Scientist: The target is the bacterial large ribosomal subunit protein bL17.

Target sequence: MRHLRTGKKLGRTSKHRIAMTRNLVTSLIDEERVRTTLAKAKEVRRHAERIITIGRKGTLHARRLAAAYLMTPASVKKLIETIGPRYKDRPGGYTRILRLPPRPGDAAPMAFLELVDRDDSREKARQERRQKKQEAQGEQKTAS

Starting minibinder: GEKMRQVKRDFENAEFKLKILAMAAETGAMSKKELAEQLRETFKELKQIKKELPDAIAEEEAEQ

Here is the predicted structure of the unmutated complex.
């Protein structure tokens, strides 16, 4: 029912937005880049900047705060041990937004939200494995 | 100026910490002792911001 959707949206929308924001920040810490709508990227950026500021301190208090906000222990570990030290001497501006073409279907404005000086080693490793697989497949075809 | 930008950043950081602590209290993610310690630290940060605000205002006015 249309009015039930509207009525339920107020309370659940607030909890949904909080959970979505925490999930996206967690993903950003883990992957150092997320793709989302431009509007979500701007909202998530604010929270990401603040959690990284906390993480720079590297104290037990900082770890406990991060653990209460981030969704996984791995993201807390990465924030405190890797990302925090990376930006230790930067007073802010740990993230950037790169605009992308509109999404097919609803033409929603899209963006990457990523860490400045991000580590893209996992992305490069995936590309290398994919490239080696394609080369092996191509060699097999020409040999037959 | 720069002092006002720093005061604003510090205030937003303190506000964010309070939101985390409220969530931690609701979910039980922190003990009462931990929550008290974190609240005292956040309160000290807010007192320091209040202390720095007059100088930040003076800098802003001098730049006009």
């Amino acid at each position: 029912m249309r009015h039930l959707r509207t009525g339920k949206k107020l309370g659940r929308t607030s909890k949904h937005r909080i959970a979505m924001t925490r999930n996206l920040v967690t993903s950003l810490i883990d992957e150092e880049r997320v793709r989302t709508t431009l509007a979500k990227a701007k909202e998530v950026r604010r929270h990401a900047e603040r959690i990284i500021t906390i993480g720079r301190k590297g104290t037990l208090h900082a770890r406990r705060l991060a653990a209460a906000y981030l969704m996984t222990p791995a993201s807390v570990k990465k924030l405190i041990e890797t990302i925090g030290p990376r930006y230790k001497d930067r007073p802010g501006g740990y993230t950037r937004i790169l605009r992308l073409p509109p999404r097919p279907g609803d033409a929603a404005p899209m963006a990457f939200l990523e860490l400045v000086d991000r580590d893209d080693s996992r992305e490069k490793a995936r590309q290398e494995r994919r490239q080696k697989k394609q080369e092996a497949q191509g060699e097999q075809k020409t040999a037959s | 100026g720069e002092k006002m930008r720093q005061v604003k950043r510090d205030f937003e950081n303190a506000e964010f910490k309070l939101k985390i602590l409220a969530m931690a209290a609701e979910t039980g993610a922190m003990s009462k002792k931990e929550l008290a310690e974190q609240l005292r630290e956040t309160f000290k940060e807010l007192k320091q911001i209040k202390k720095e605000l007059p100088d930040a205002i003076a800098e802003e006015e001098a730049e006009q």

All structures and binding outcomes here are computed predictions, not measurements.

What does F16L do in the binder's first helix?

Colleague: It ranks far lower than the start, which remains our reference. Phe16 lies against the target's His47, Arg50, Ile51, Ile54 and Tyr69, whereas the leucine variant cannot be placed reliably. Leucine is also hydrophobic, but probably cannot fill the space of the broad ring.

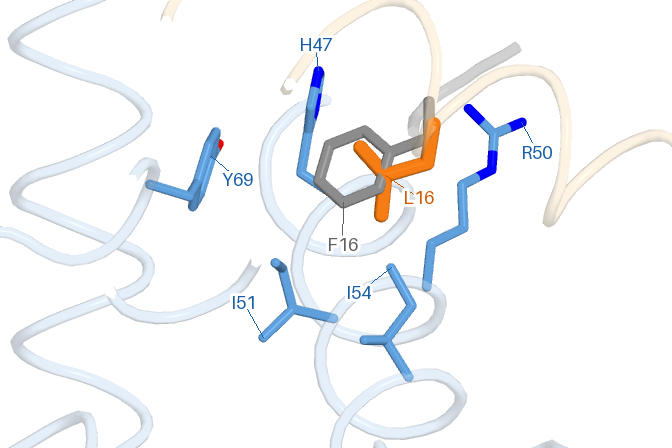
F16L beside target His47, Arg50, Ile51, Ile54 and Tyr69, with the old side chain gray, the new one orange and target residues blue. In every panel, a dashed line is a polar contact in that particular model; only those that persist from model to model count as bonds in the text.

Scientist: What about K17W, next door?

Colleague: It ranks about level, so the reference stays. Lys17 touches the target's Ile54 and Leu65 but sits near its positively charged Lys57. Tryptophan hydrogen-bonds to target His47 and meets Arg50, Ile51, Ile54 and Tyr69. The binder docks differently, so these contacts represent an alternative arrangement with no evident advantage.

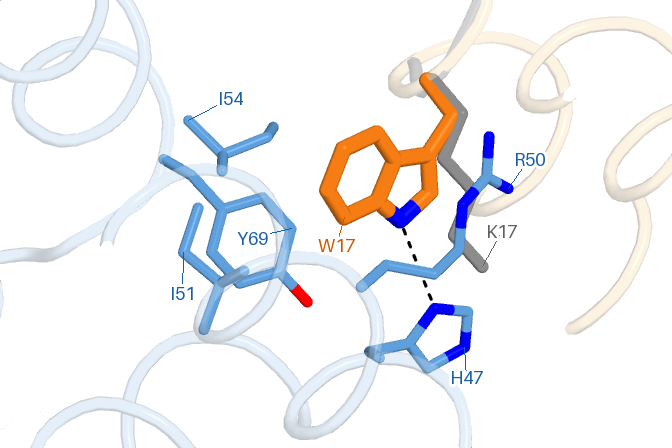
K17W, with the old binder laid onto the new pose, near target His47, Arg50, Ile51, Ile54 and Tyr69.

Scientist: And A24Q, farther along that helix?

Colleague: That is predicted to destabilize the complex severely. Ala24 only grazes the target's Ala68, and with glutamine no dependable arrangement emerges. There may be too little room for a longer, polar side chain.

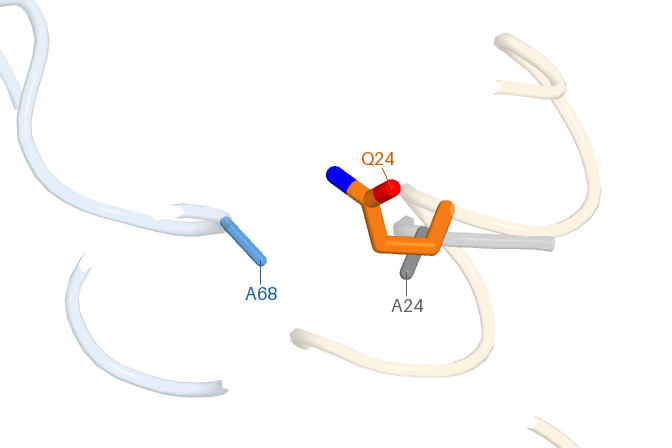
A24Q beside target Ala68.

Scientist: How does Q38S fare in the second helix?

Colleague: It ranks higher and becomes the reference. Gln38 rests against the target's His61 and Leu65, hydrogen-bonding to the histidine's side chain and backbone. Serine keeps just a hydrogen bond to His61, but elsewhere binder Glu37 gains a salt bridge to target Arg64, binder Glu41 meets His61, and binder Lys17 is no longer close to target Lys57. The smaller residue may let the helix settle more favorably.

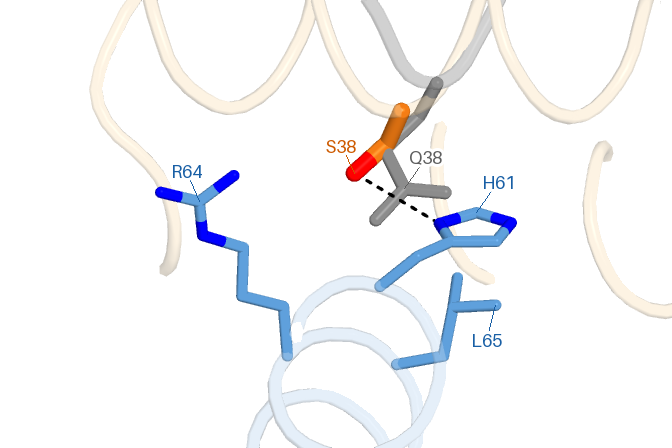
Q38S with target His61, Arg64 and Leu65.

Scientist: What happens with E37K, just before that serine?

Colleague: It is expected to hurt badly. The salt bridge to target Arg64 disappears, lysine finds no lasting partner, and binder Ala29 loses touch with target Ala68. Reversing the charge likely turns attraction to the arginine into repulsion.

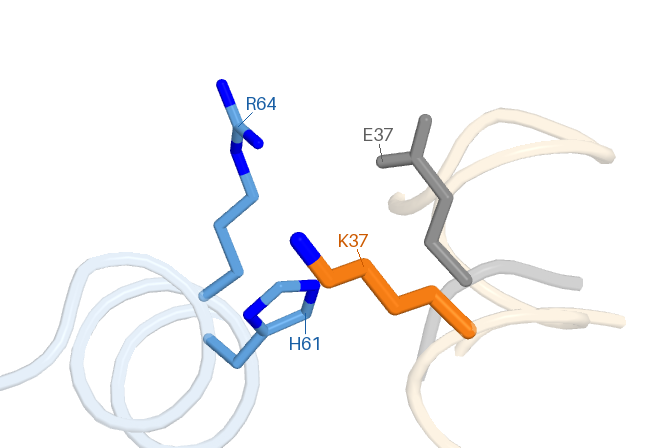
E37K near target His61 and Arg64.

Scientist: Back in the first helix, what about I20L?

Colleague: The variant ranks far lower. Both isomers contact the target's Leu65 and Tyr69, so the local contacts don't explain the drop. Binder Lys17 moves back near target Lys57, and binder Ala29 leaves target Ala68, hinting that the different branching shifts the fit.

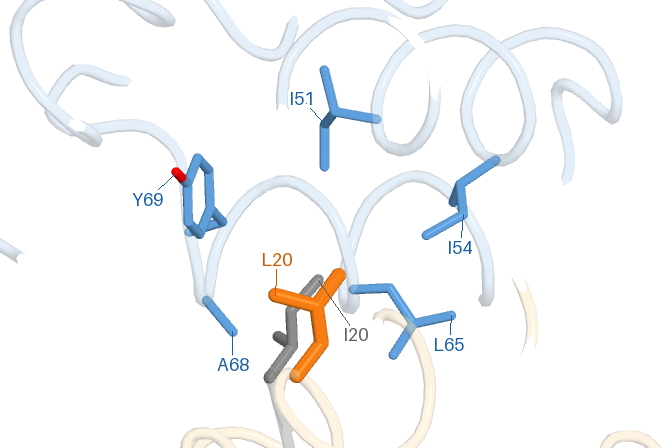
I20L among target Ile51, Ile54, Leu65, Ala68 and Tyr69.

Scientist: And R9V together with N13Y, earlier in that helix?

Colleague: Together they rank lower. Arg9 brushes the target's Pro91, a contact valine doesn't maintain. Asn13 skims target Arg50 and Thr53, while tyrosine presses against both and hydrogen-bonds to Thr53. Added contacts thus don't guarantee improvement, though neither replacement can be blamed alone.

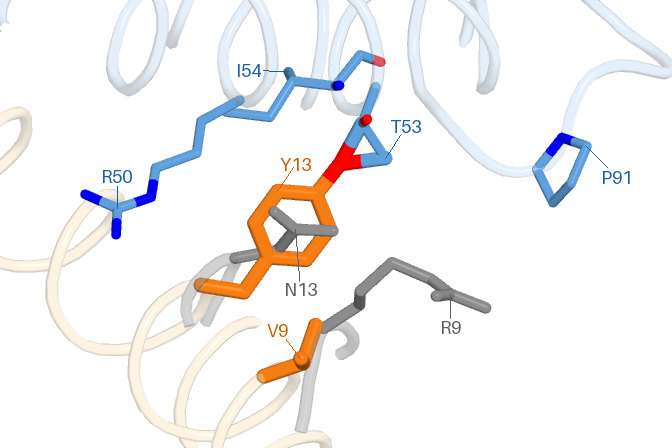
R9V and N13Y with target Arg50, Thr53, Ile54 and Pro91.

Scientist: What if E37D and E45D shorten two acids in the second helix?

Colleague: The ranking hardly moves, and neither is kept. Asp37 preserves the salt bridge to target Arg64, and position 45 has no persistent contact either way. Binder Lys17 again approaches target Lys57. Charge seems to matter more than length at position 37.

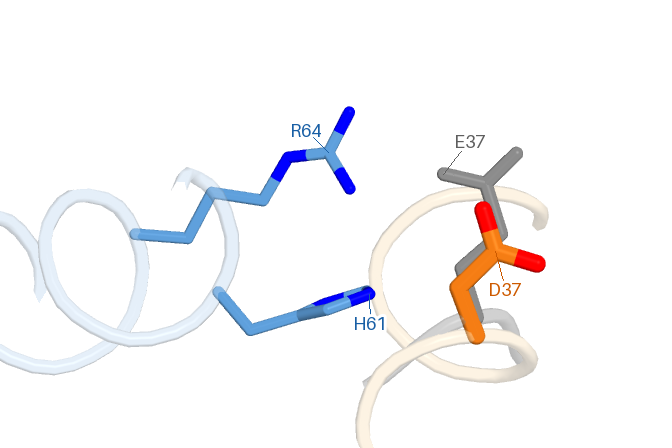
E37D near target His61 and Arg64.

Scientist: What comes of F43L, also in the second helix?

Colleague: It is predicted to be about neutral, leaving the reference unchanged. Neither side chain engages the target consistently, which may be why this exchange is tolerated here and not at Phe16.

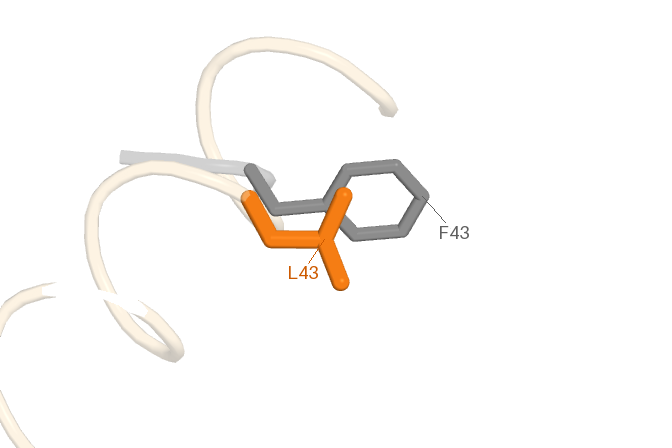
F43L, with no target residue close enough to draw.

Scientist: How about I20W with E37W, one in each helix?

Colleague: That pair ranks far below the reference. With no trustworthy docking, the new contacts are unknown. Tryptophan could crowd the spot where Ile20 meets target Leu65 and Tyr69, and it cannot replace Glu37's salt bridge to target Arg64. Either or both could be responsible.

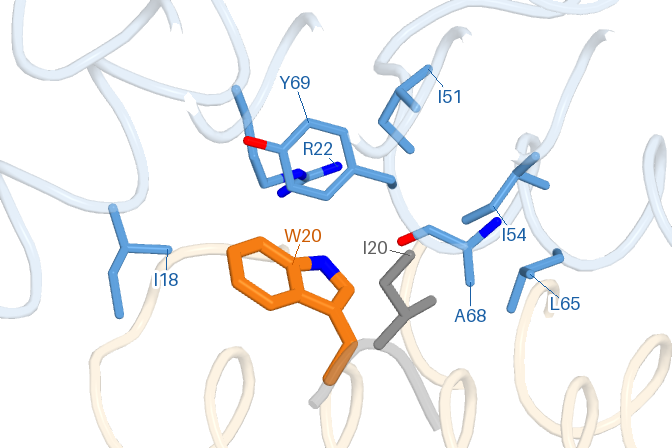
I20W among target Ile18, Arg22, Ile51, Ile54, Leu65, Ala68 and Tyr69.

Scientist: What does E34L do in the second helix?

Colleague: It is predicted to destabilize the complex. Glu34 both lies along the target's Arg64 and pairs with its charge. Leucine keeps only the packing, and binder Glu37 loses its salt bridge too. The two acids appear to hold this arginine jointly.

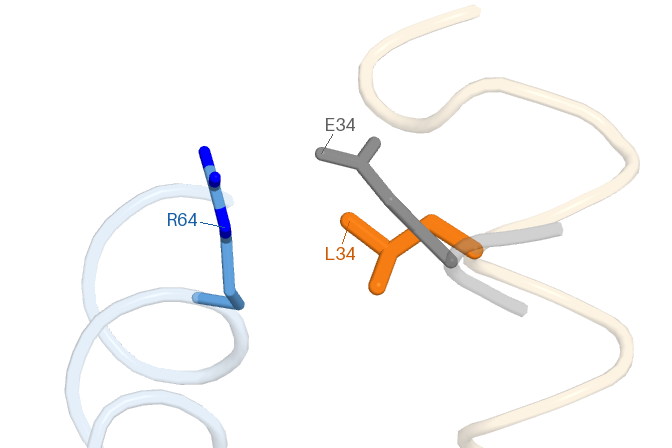
E34L beside target Arg64.

Scientist: And I20Y on its own?

Colleague: It ranks much lower. Isoleucine nestles against target Leu65 and Tyr69, but the tyrosine variant has no convincing placement. Taken with the leucine result, this suggests that the site depends on isoleucine's particular shape.

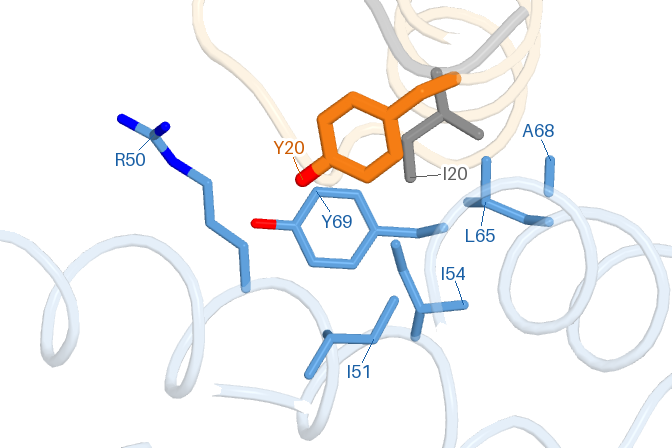
I20Y among target Arg50, Ile51, Ile54, Leu65, Ala68 and Tyr69.

Scientist: What about E12Y in the first helix plus S38H in the second?

Colleague: The combination is expected to hurt greatly. Glu12's salt bridge to target Arg50 gives way to a glancing tyrosine contact. His38 leans on target His61 and Leu65 but lacks serine's hydrogen bond. Binder Glu26 gains a salt bridge to target Lys15, while binder Ala29 parts from target Ala68. Lost polar contacts or renewed bulk at position 38 could be the cause, but the effects can't be separated.

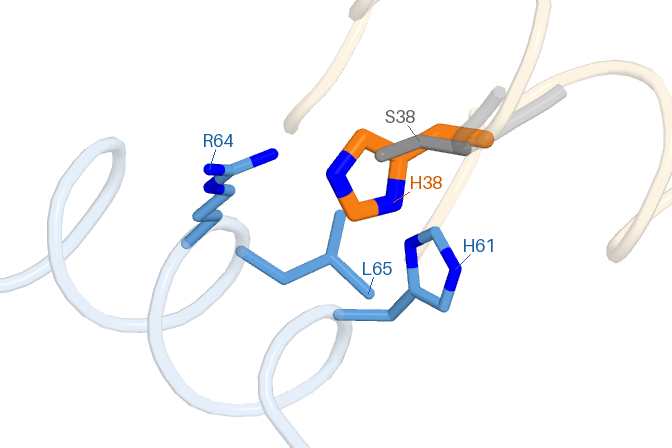
S38H with target His61, Arg64 and Leu65.

Scientist: How does N13V alone compare?

Colleague: It is predicted to stabilize the complex and joins Q38S in the reference. Where asparagine only skims the target's Arg50 and Thr53, valine sits against Thr53, plausibly because a compact nonpolar group suits threonine's methyl. Binder Ala29 loses target Ala68 here too, so that contact seems dispensable.

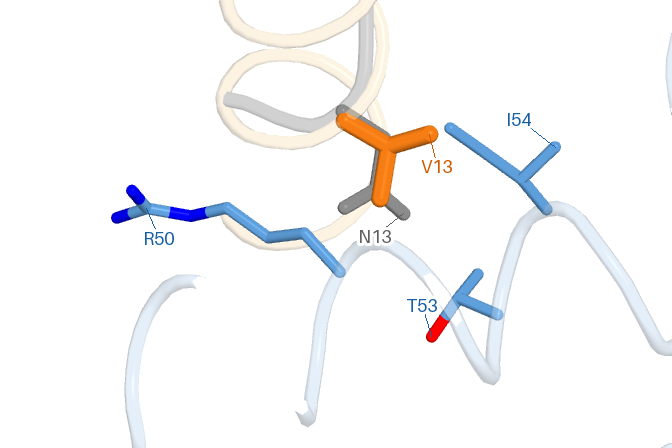
N13V beside target Arg50, Thr53 and Ile54.

Scientist: What follows from F16K with E37N?

Colleague: This variant falls far down the ranking. Lys16 lies against target Arg50, Thr53 and Ile54, giving up the ring's contacts with His47, Ile51 and Tyr69, and Asn37 loses the salt bridge to Arg64. Binder Lys19 and Ile20 now meet target Arg50, the lysine bringing like charges together, while binder Val13, Met23 and Met30 lose some packing. Both replacements remove chemistry that earlier variants suggest is valuable, so both may contribute.

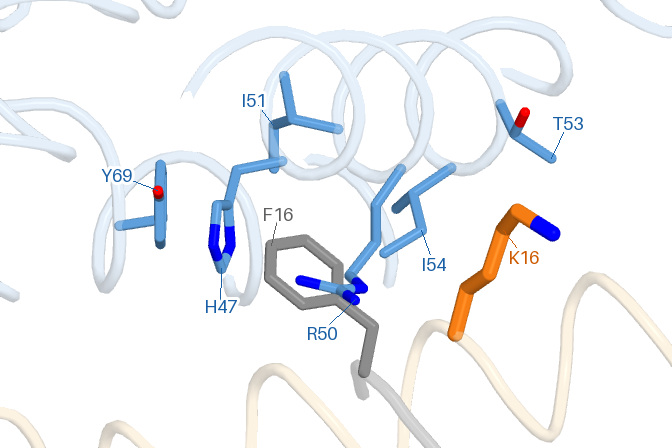
F16K among target His47, Arg50, Ile51, Thr53, Ile54 and Tyr69.

Scientist: And K17A in the first helix with K47E in the second?

Colleague: They rank higher, and both enter the reference. Ala17 keeps lysine's contact with target Leu65 but not Ile54, which binder Val13 now reaches. Binder Ile20 adds target Ala68, and binder Thr42 hydrogen-bonds to target His61. Position 47 has no regular partner on the target before or after. A smaller residue 17 may allow closer seating, and a more negative binder may suit this basic target, but neither replacement is tested alone.

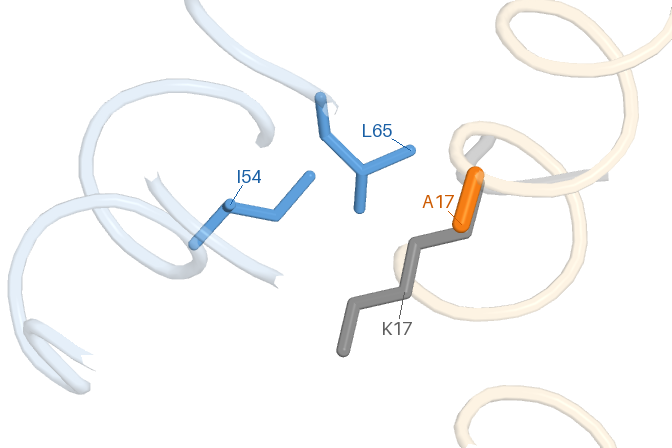
K17A beside target Ile54 and Leu65.

Scientist: What does R9L do in that background?

Colleague: It is expected to hurt and is dropped. In this reference, Arg9 lies against Pro91 in a target loop and hydrogen-bonds to its backbone. Leucine touches target Thr53 instead. Its side chain is shorter and cannot donate that bond, which probably accounts for the loss.

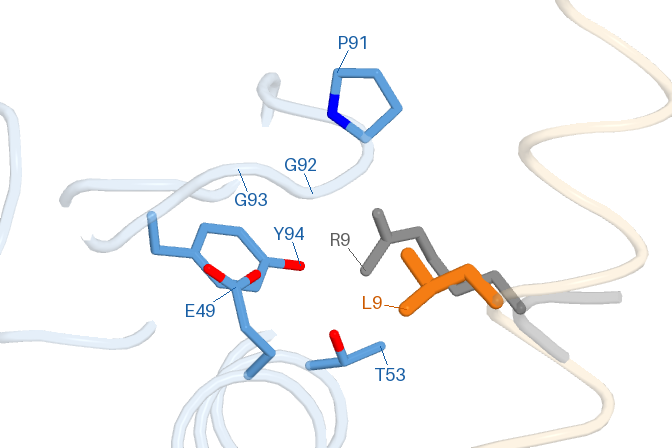
R9L near target Glu49, Thr53, Pro91, Gly92, Gly93 and Tyr94.

Scientist: Which design comes out best overall?

Colleague: The one carrying N13V, K17A, Q38S and K47E. It ranks far higher than the start, and its interface is predicted with confidence.

Final sequence: GEKMRQVKRDFEVAEFALKILAMAAETGAMSKKELAESLRETFKELEQIKKELPDAIAEEEAEQ

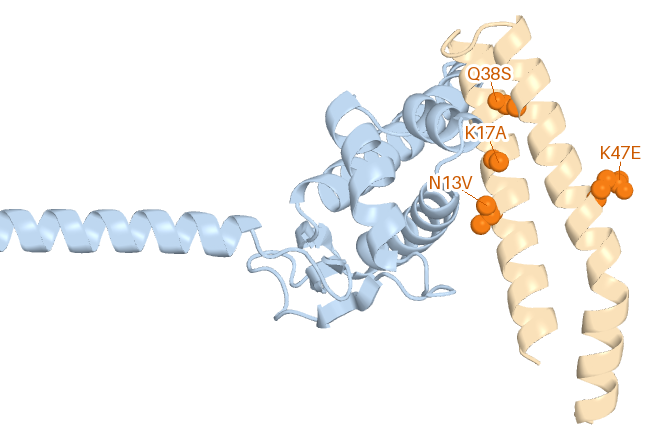
The whole final complex, with the target pale blue, the binder pale orange and side chains that differ from the start as orange spheres.

Scientist: So what does this target want from a binder?

Colleague: The predictions favor a closely fitted nonpolar face on the first helix. Aromatic Phe16 covers the target patch around Ile51, Ile54 and Tyr69, while beta-branched Ile20 fits against Leu65, Ala68 and Tyr69. The binder's compact Val13 and Ala17, along with Leu21 and Met23, extend that face, and its Arg9 reaches the backbone of target Pro91.

On the second helix, they favor acids facing the target's positive charges: Glu34 and an acid at 37 for Arg64, with Glu45 also pairing with Lys57 in the final model. Small Ser38 is preferred to glutamine, and binder Glu41 and Thr42 end up engaging target His61.

They argue against removing the ring at binder position 16, reshaping or enlarging 20, putting glutamine in place of the small Ala24, swapping Arg9 for leucine, or giving up the negative charge at 34 or 37.